A nanobody against sporulation protein YqfC

A tyrosine stood on a strand of YqfC, a sporulation protein from Eubacteriales, with an acidic neighbor on either side. It offered a binder an aromatic ring to lean on, surrounded by negative charge.

The target sequence was: MAIKAARAVELPIDFVAGMVHLDFSGNREVVVEGCRGVLEYDENIVCIDTGKMKVRFLGRDLAIRNYIDKSITVSGFINSVEFLT

The starting nanobody was: EVQLVESGGGLVQPGGSLRLSCAASGVTFSNYLMGWFRQAPGKGREFVATHDIAKGKDRTNYADSVKGRFTISRDNAGNSVYLQMNSLRAEDTAVYYCLFMPIGPPGDEDEYDYWGQGTQVTVSS

Predicted structure:
């Protein structure tokens, strides 16, 4: 969603779509709320099940931190994020 | 069902060492990680260390605050991990919890993570 297109109008609330909430600190860290489990995990891939969708992070040096209360933190160098249904 | 038995906590002086153990039983997963989190009084539970426990995997990860002082390891045959804690400091005082986290599609009745009951580590002179 283009930022210039959103300035005159509030971005739709459903941009976060469904049950997942992602909070990025640049491309070095993301906090995922609504984690139901981890489907894939190594230094290049972290795929998280959030219920209605899966969120796959691709990159390098990926690691999981702060795994409490269905909140999971992924650290490393994040190159891409995929949303899979 | 996965069950975790933790041991090795205790009282130790600053600069001392302790070795924590966590044994998992009832494991039906072929791909998982195990690790340690800790909770100091009045604080949230925080990451300490993890070890990937899949065939051919040997990756470990550490919180910055414990790098160089703590070492996570696994036994060769079992579903056990150990945390060797050296050069202990007062700020390491906490309840240490073992985590078992399966990797891959869960069954309908499977849990997404399993936690031990915790073992107290107290660093005090």
């Amino acid at each position: 969603m283009a930022i210039k297109a959103a300035r005159a109008v509030e971005l739709p609330i459903d941009f976060v779509a469904g049950m997942v909430h992602l909070d990025f600190s640049g491309n070095r860290e993301v906090v995922v709320e609504g984690c139901r489990g981890v489907l894939e995990y190594d230094e290049n891939i972290v795929c998280i099940d959030t219920g209605k969708m899966k969120v796959r992070f691709l990159g390098r040096d990926l690691a999981i931190r702060n795994y409490i209360d269905k909140s999971i933190t992924v650290s490393g160098f994040i190159n891409s994020v995929e949303f899979l249904t | 069902e996965v069950q975790l038995v933790e041991s090795g906590g205790g009282l130790v002086q600053p600069g001392g060492s302790l070795r924590l153990s966590c044994a998992a039983s009832g494991v039906t997963f072929s791909n998982y990680l195990m690790g340690w989190f800790r909770q100091a009084p009045g604080k949230g539970r925080e990451f300490v260390a993890t070890h990937d426990i899949a065939k051919g995997k040997d990756r470990t990860n550490y919180a910055d605050s414990v790098k160089g002082r703590f070492t996570i390891s696994r036994d060769n045959a079992g579903n056990s991990v150990y945390l060797q804690m050296n050069s202990l400091r007062a700020e390491d005082t906490a309840v240490y919890y073992c985590l078992f986290m399966p990797i891959g599609p869960p069954g309908d009745e499977d849990e997404y993570d399993y936690w031990g009951q915790g073992t107290q580590v107290t660093v005090s002179s």

Numbering ran sequentially along each chain, with no antibody scheme. Every structure and outcome here came from computation, and none from measurement.

That tyrosine was target Y41, and binder L33, D52, R59 and I103 gathered around it. A second target tyrosine, Y67, met L99, M101 and D113 from the binder's CDR3 loop, while the nanobody's framework covered target R65, N66 and I68. A script chose the mutations, all in the binder, and built each variant on the best design so far, the incumbent.

We began with D52S+P106V. In CDR2, D52 rested on target Y41, and in CDR3, P106 grazed target L39. The pair was predicted to improve binding and became the incumbent. Serine kept the ring contact, valine found no stable partner, and binder K55 gained a salt bridge to target D42. Removing a negative charge near an acidic stretch may have helped, although the two mutations were not separated.

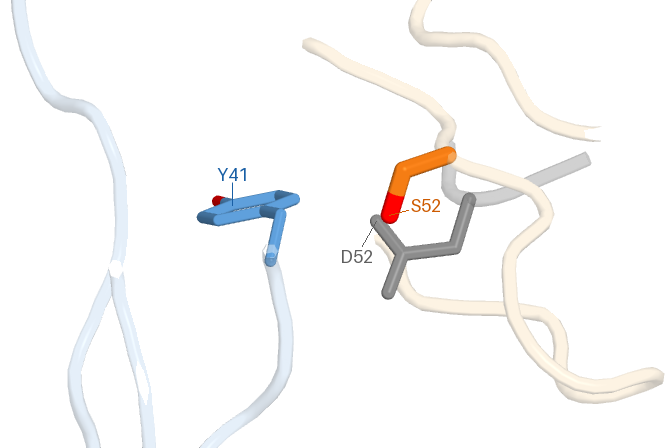
D52S beside target Y41, with the old side chain gray, the new one orange and the target blue. Each close-up shows one of several predicted models, with close polar atoms joined by dashes; a bond that most other predictions lack is treated as absent in the text.

Next came K57R+R59Y+M101F+I103V. Binder K57 paired with target E43, while R59 lay against target D42 and E43 and hydrogen-bonded to the L62 backbone. Binder M101 touched target V38 and Y67, and I103 touched target E40 and Y41. Computed binding went down sharply. All four replacements made contacts, but the binder's K55 bridge and R45 contact disappeared. Losing the positive charge at 59 was one possible cost.

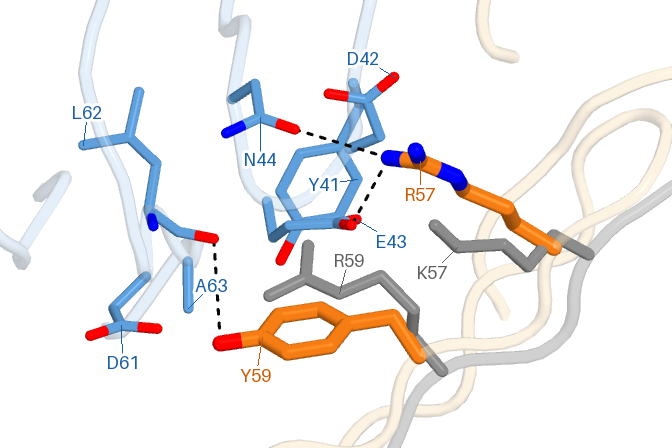
R59Y and K57R near target Y41, D42, E43 and L62.

M101L+G104D+P105S+Y112H changed the methionine on target V38 and Y67, a glycine bonded backbone to backbone with V38, a proline brushing target L39, and a tyrosine on target R36 and G37. It was predicted to impair binding. Local contacts survived and histidine bonded to the R36 backbone, but binder D64 lost its salt bridge to target R65. The contacts offered no clear culprit.

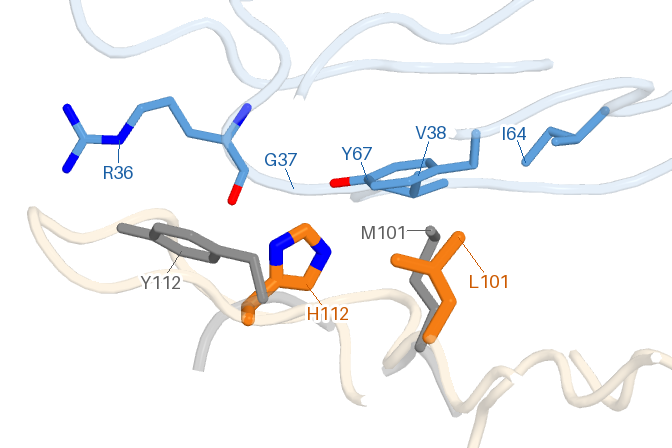
Y112H and M101L with target R36, G37, V38 and Y67.

In L33Y+A54S+I103L+Y112P, the first three positions bordered target Y41, the alanine only lightly, while Y112 covered target R36 and G37. Computed binding fell a long way. Binder Y33 and S54 added hydrogen bonds to the target backbone, but L103 left target E40 and proline scarcely reached the surface. Losing the ring at 112 and constraining the loop may have outweighed the new bonds.

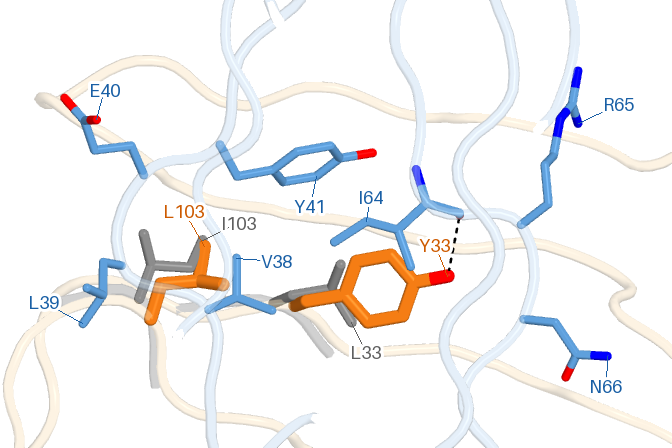
I103L and L33Y among target V38, E40, Y41 and I64.

L33W+R59K replaced the CDR1 leucine on target Y41 and the arginine along target D42 and E43. The predicted effect was impaired binding. Tryptophan reached further, to target I64 and Y67, while lysine kept only the bond to target L62. Binder Y62 and D64 both let go of target R65, suggesting that the extra bulk or the shorter basic side chain had shifted the framework.

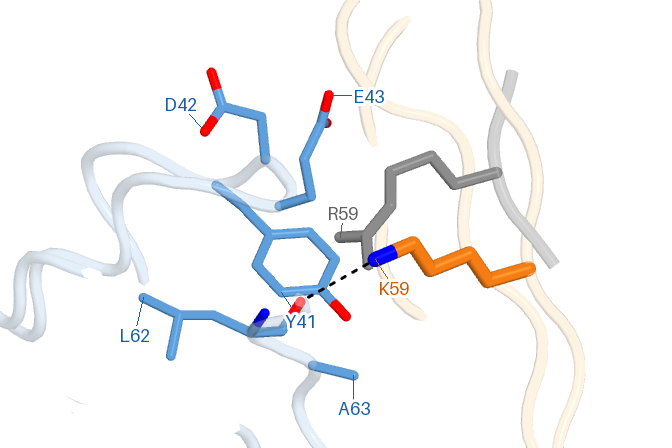
R59K beside target D42, E43 and L62.

L33G+K57Y+R59P+Y112F altered the leucine on target Y41, both basic residues facing target E43, and the ring over target R36 and G37. Computed binding dropped steeply, and the nanobody could not be placed reliably. With no contacts to read, we could only suspect the loss of packing and positive charge together.

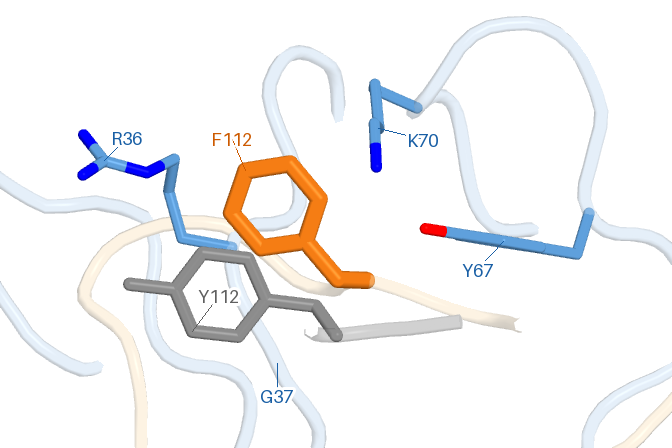
Y112F, laid onto the incumbent's pose, near target R36, G37, Y67 and K70.

R59K+I103V+G104L+D113S involved the arginine by target E43, the isoleucine on target E40 and Y41, the glycine at target V38, and an aspartate hydrogen-bonded to target Y67. It was predicted to impair binding severely. Again no trustworthy arrangement emerged, perhaps because several anchors had been disturbed at once.

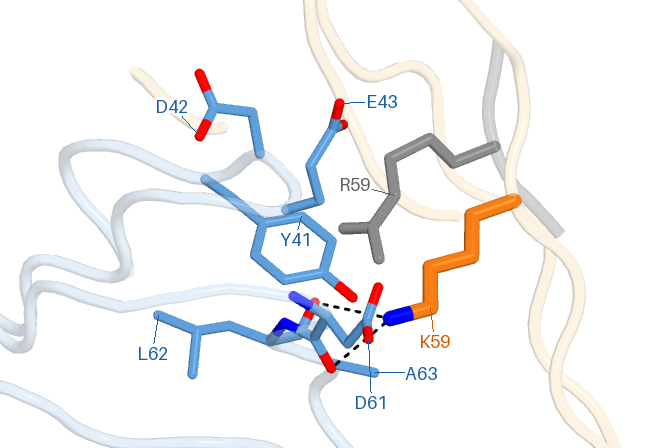
R59K with target Y41, D42, E43 and L62.

G104Y+V106T paired a change at the glycine bonded to target V38 with one at a valine lacking any regular partner. Computed binding went far down. Threonine remained free, while tyrosine only skimmed target V38 and L39 and lost the backbone bond. Glycine can adopt backbone shapes that other residues resist, and that freedom may have let the loop sit against the strand.

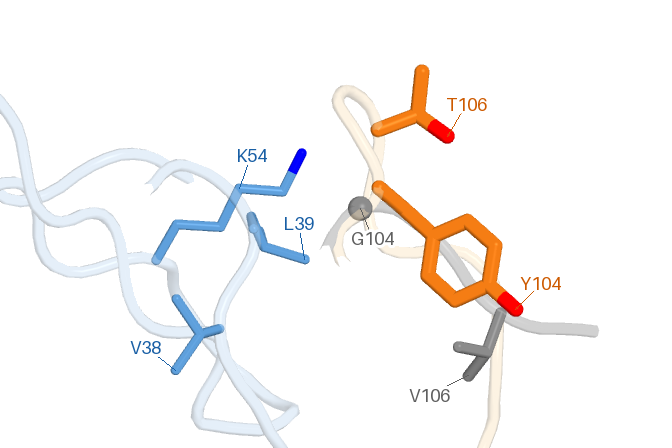
G104Y and V106T near target V38 and L39.

In N31D+A54S+M101L+P102L, only M101 had substantial contacts, with target V38 and Y67. Binder A54 and P102 brushed target Y41 and V38, respectively, and N31 had no lasting contact. The set was predicted to impair binding greatly. The modelled placement was too uncertain to explain why.

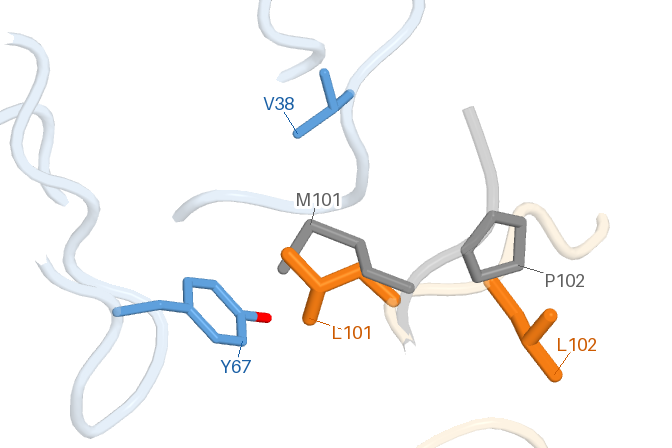
M101L and P102L, superimposed on the incumbent's pose, with target V38 and Y67.

I53V+Y112F shortened an isoleucine with no persistent contact and removed the hydroxyl from the ring on target R36 and G37. Computed binding was essentially unchanged, so the incumbent stayed. Phenylalanine kept both contacts and added target C35 and K70, suggesting that the hydroxyl was dispensable.

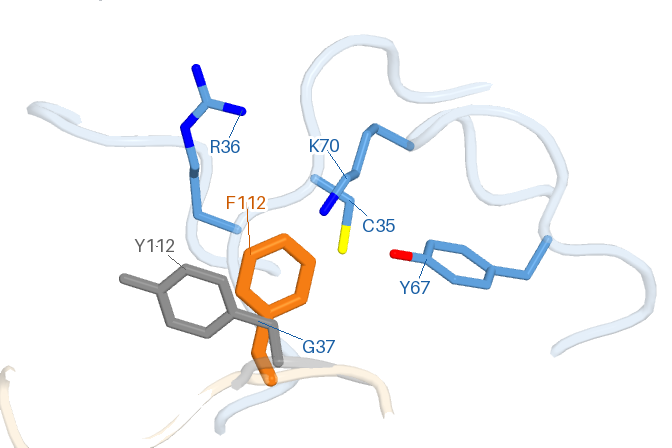
Y112F against target C35, R36, G37 and K70.

P105W+D113W put tryptophans in place of the proline near target L39 and the aspartate bonded to target Y67. Computed binding went down. Binder W105 made only glancing contact, while W113 lay against target C35, Y67 and K70 without the hydrogen bond. Contacts with target E40, R65 and I68 were also lost, so the bulk may have unsettled the wider fit.

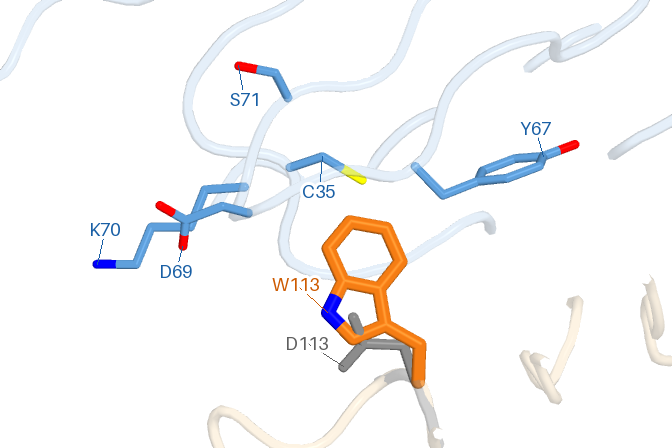
D113W beside target C35, Y67 and K70.

With I103F+Y112N, the isoleucine on target E40 and Y41 became a ring, and the ring on target R36 and G37 became a small amide. This was predicted to impair binding. Phenylalanine traded target E40 for V38, and asparagine hardly engaged its surroundings. Reduced coverage at 112 was a plausible cause, though not an isolated one.

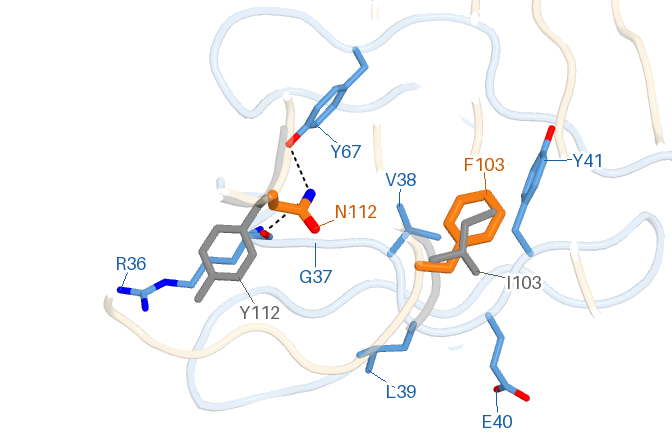
I103F and Y112N along target R36 through Y41.

L33G+D113N removed the side chain resting on target Y41 and neutralized the aspartate at target Y67. A large fall in computed binding followed. Glycine lost touch with the target, and asparagine stayed on Y67 without the hydrogen bond. Binder M101 and Y112 picked up contacts, but apparently these could not replace what had been lost at the two target tyrosines.

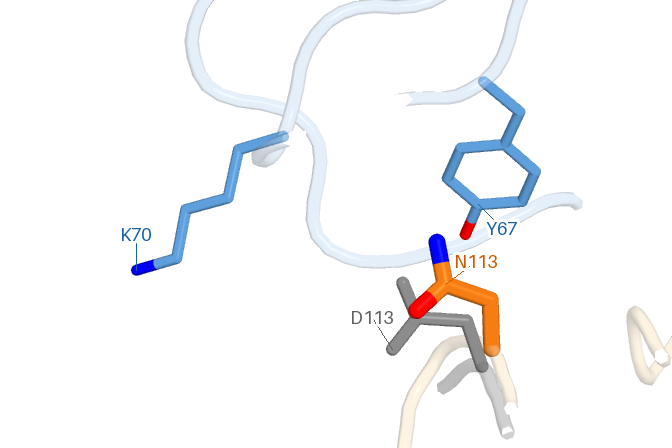
D113N next to target Y67 and K70.

P105F+Y112D exchanged the proline grazing target L39 and the tyrosine spanning target R36 and G37. Computed binding declined. Phenylalanine touched little, aspartate held only R36, and binder K57 lost its bridge to target E43. An acid beside an arginine might look attractive, but no salt bridge formed there, and the patch seemed to prefer a broad ring.

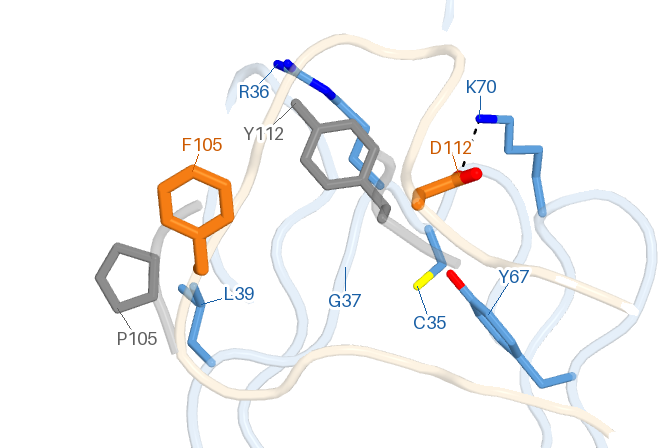
Y112D and P105F with target R36, G37 and L39.

T50I+S52T+P102L+Y112W changed two residues lightly touching target I64 and V38, at 50 and 102, plus the serine on target Y41 and the tyrosine on target R36 and G37. Computed binding held about level, and nothing was carried forward. Tryptophan added target C35 and Y67 and a bond to the R36 backbone, while binder M101 slipped off target V38. Gains and losses may have cancelled.

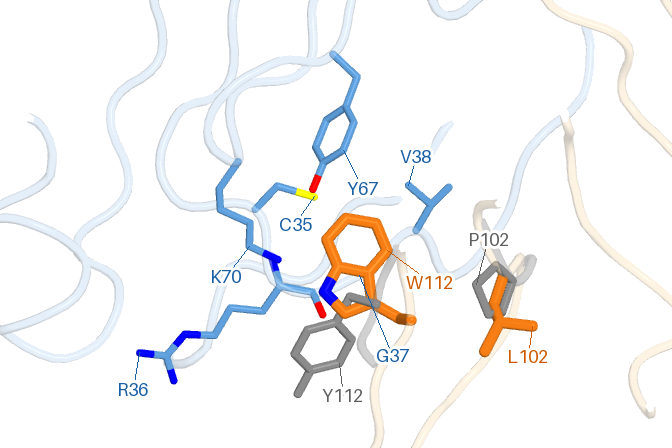
Y112W and P102L near target C35, R36, V38 and Y67.

G104W+D113M replaced the glycine bonded to target V38 and the aspartate bonded to target Y67. Together they were predicted to impair binding heavily. The backbone bond survived, but methionine offered only packing, on target Y67 and I72, and the salt bridges to target D42 and R65 vanished. Strain at 104 and the missing polar group at 113 were both reasonable suspects.

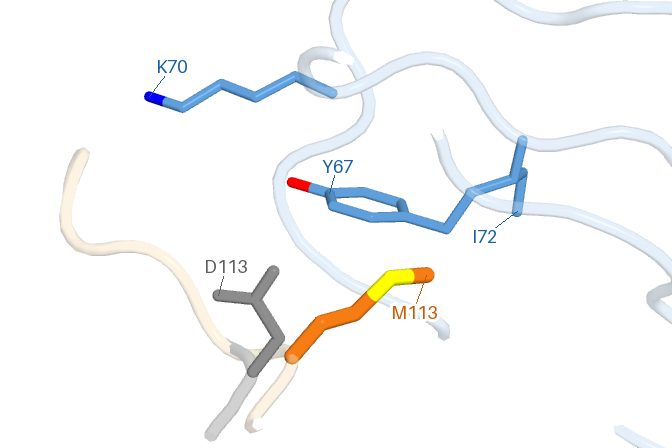
D113M beside target Y67, K70 and I72.

In S52I+L99M+I103V+D113I, the original S52 and I103 met target Y41, while L99 and D113 met target Y67. Computed binding moved down. Positions 52 and 103 kept their partners, but binder M99 lost Y67, I113 could not hydrogen-bond to it, and framework contacts with target R65 and I68 went too. A looser hold around Y67 probably contributed.

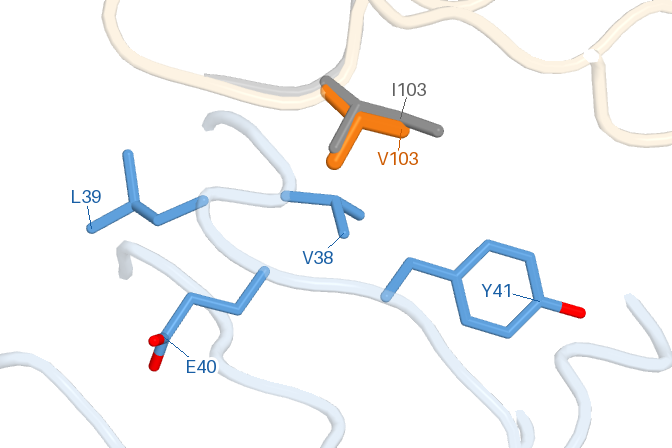
I103V against target V38, E40 and Y41.

I53V+A54T+P102V+Y112F changed the unengaged isoleucine, the alanine brushing target Y41, the proline brushing target V38, and the tyrosine on target R36 and G37. Computed binding went up, making this the incumbent. Threonine bonded to the Y41 backbone, phenylalanine added target C35 and Y67, and binder I103 regained target V38, although binder K55 lost its bridge. Since I53V+Y112F alone had been neutral, the gain seemed to require A54T, P102V or both. The new bond was a tempting explanation, but serine had made it too in a losing variant, and V102, still only grazing the target, might have acted through loop shape.

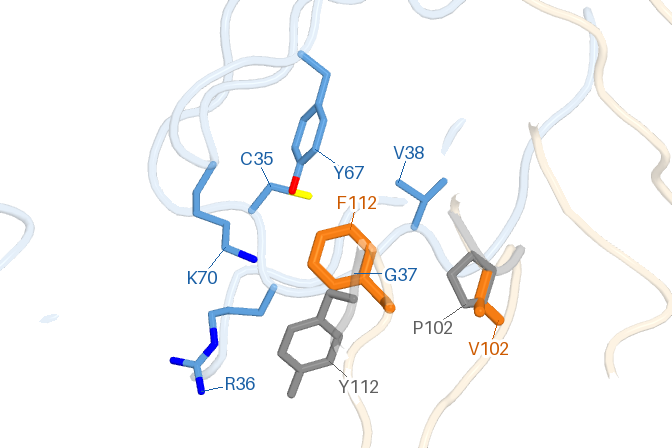
Y112F and P102V with target C35, R36, G37, V38 and Y67.

That variant was the best overall. It carried D52S+I53V+A54T+P102V+P106V+Y112F, had a confidently modelled interface, and was predicted to bind far better than the start.

Its sequence was: EVQLVESGGGLVQPGGSLRLSCAASGVTFSNYLMGWFRQAPGKGREFVATHSVTKGKDRTNYADSVKGRFTISRDNAGNSVYLQMNSLRAEDTAVYYCLFMVIGPVGDEDEFDYWGQGTQVTVSS

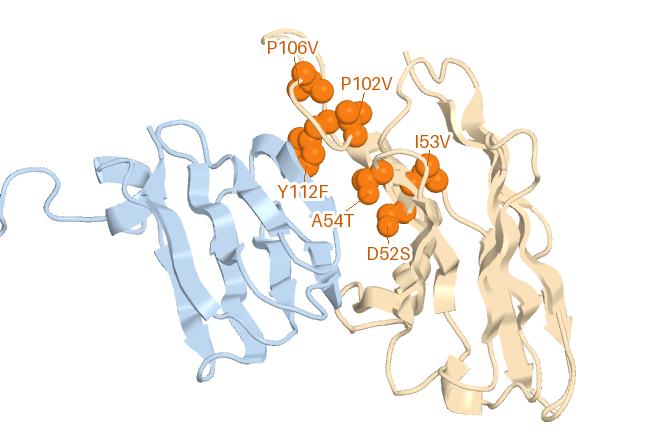
The whole final complex, with the target pale blue, the binder pale orange and the side chains changed from the start as orange spheres.

So what did this target want? Around target Y41 and its acidic neighbors, the predictions favored binder leucine at 33, isoleucine at 103, a small neutral residue at 52, threonine at 54, and positive charge from K57 and R59. Along target C35 to V38, they favored glycine at binder 104 for backbone pairing and a broad aromatic ring at 112. Target Y67 was best served by hydrophobic binder L99 and M101 together with D113, which in the final model also bridged to target K70. The binder's framework completed the interface, with F37, F47, Y62, D64 and W115 holding target R65 to Y67.

The predictions discouraged replacing binder G104, R59 or D113, putting glycine or a large ring at 33, and using a small residue at 112. Those lessons came from combined mutations, so each remained an inference. Extra contacts from a bigger side chain were repeatedly a poor bargain when established hydrogen bonds and salt bridges disappeared alongside them.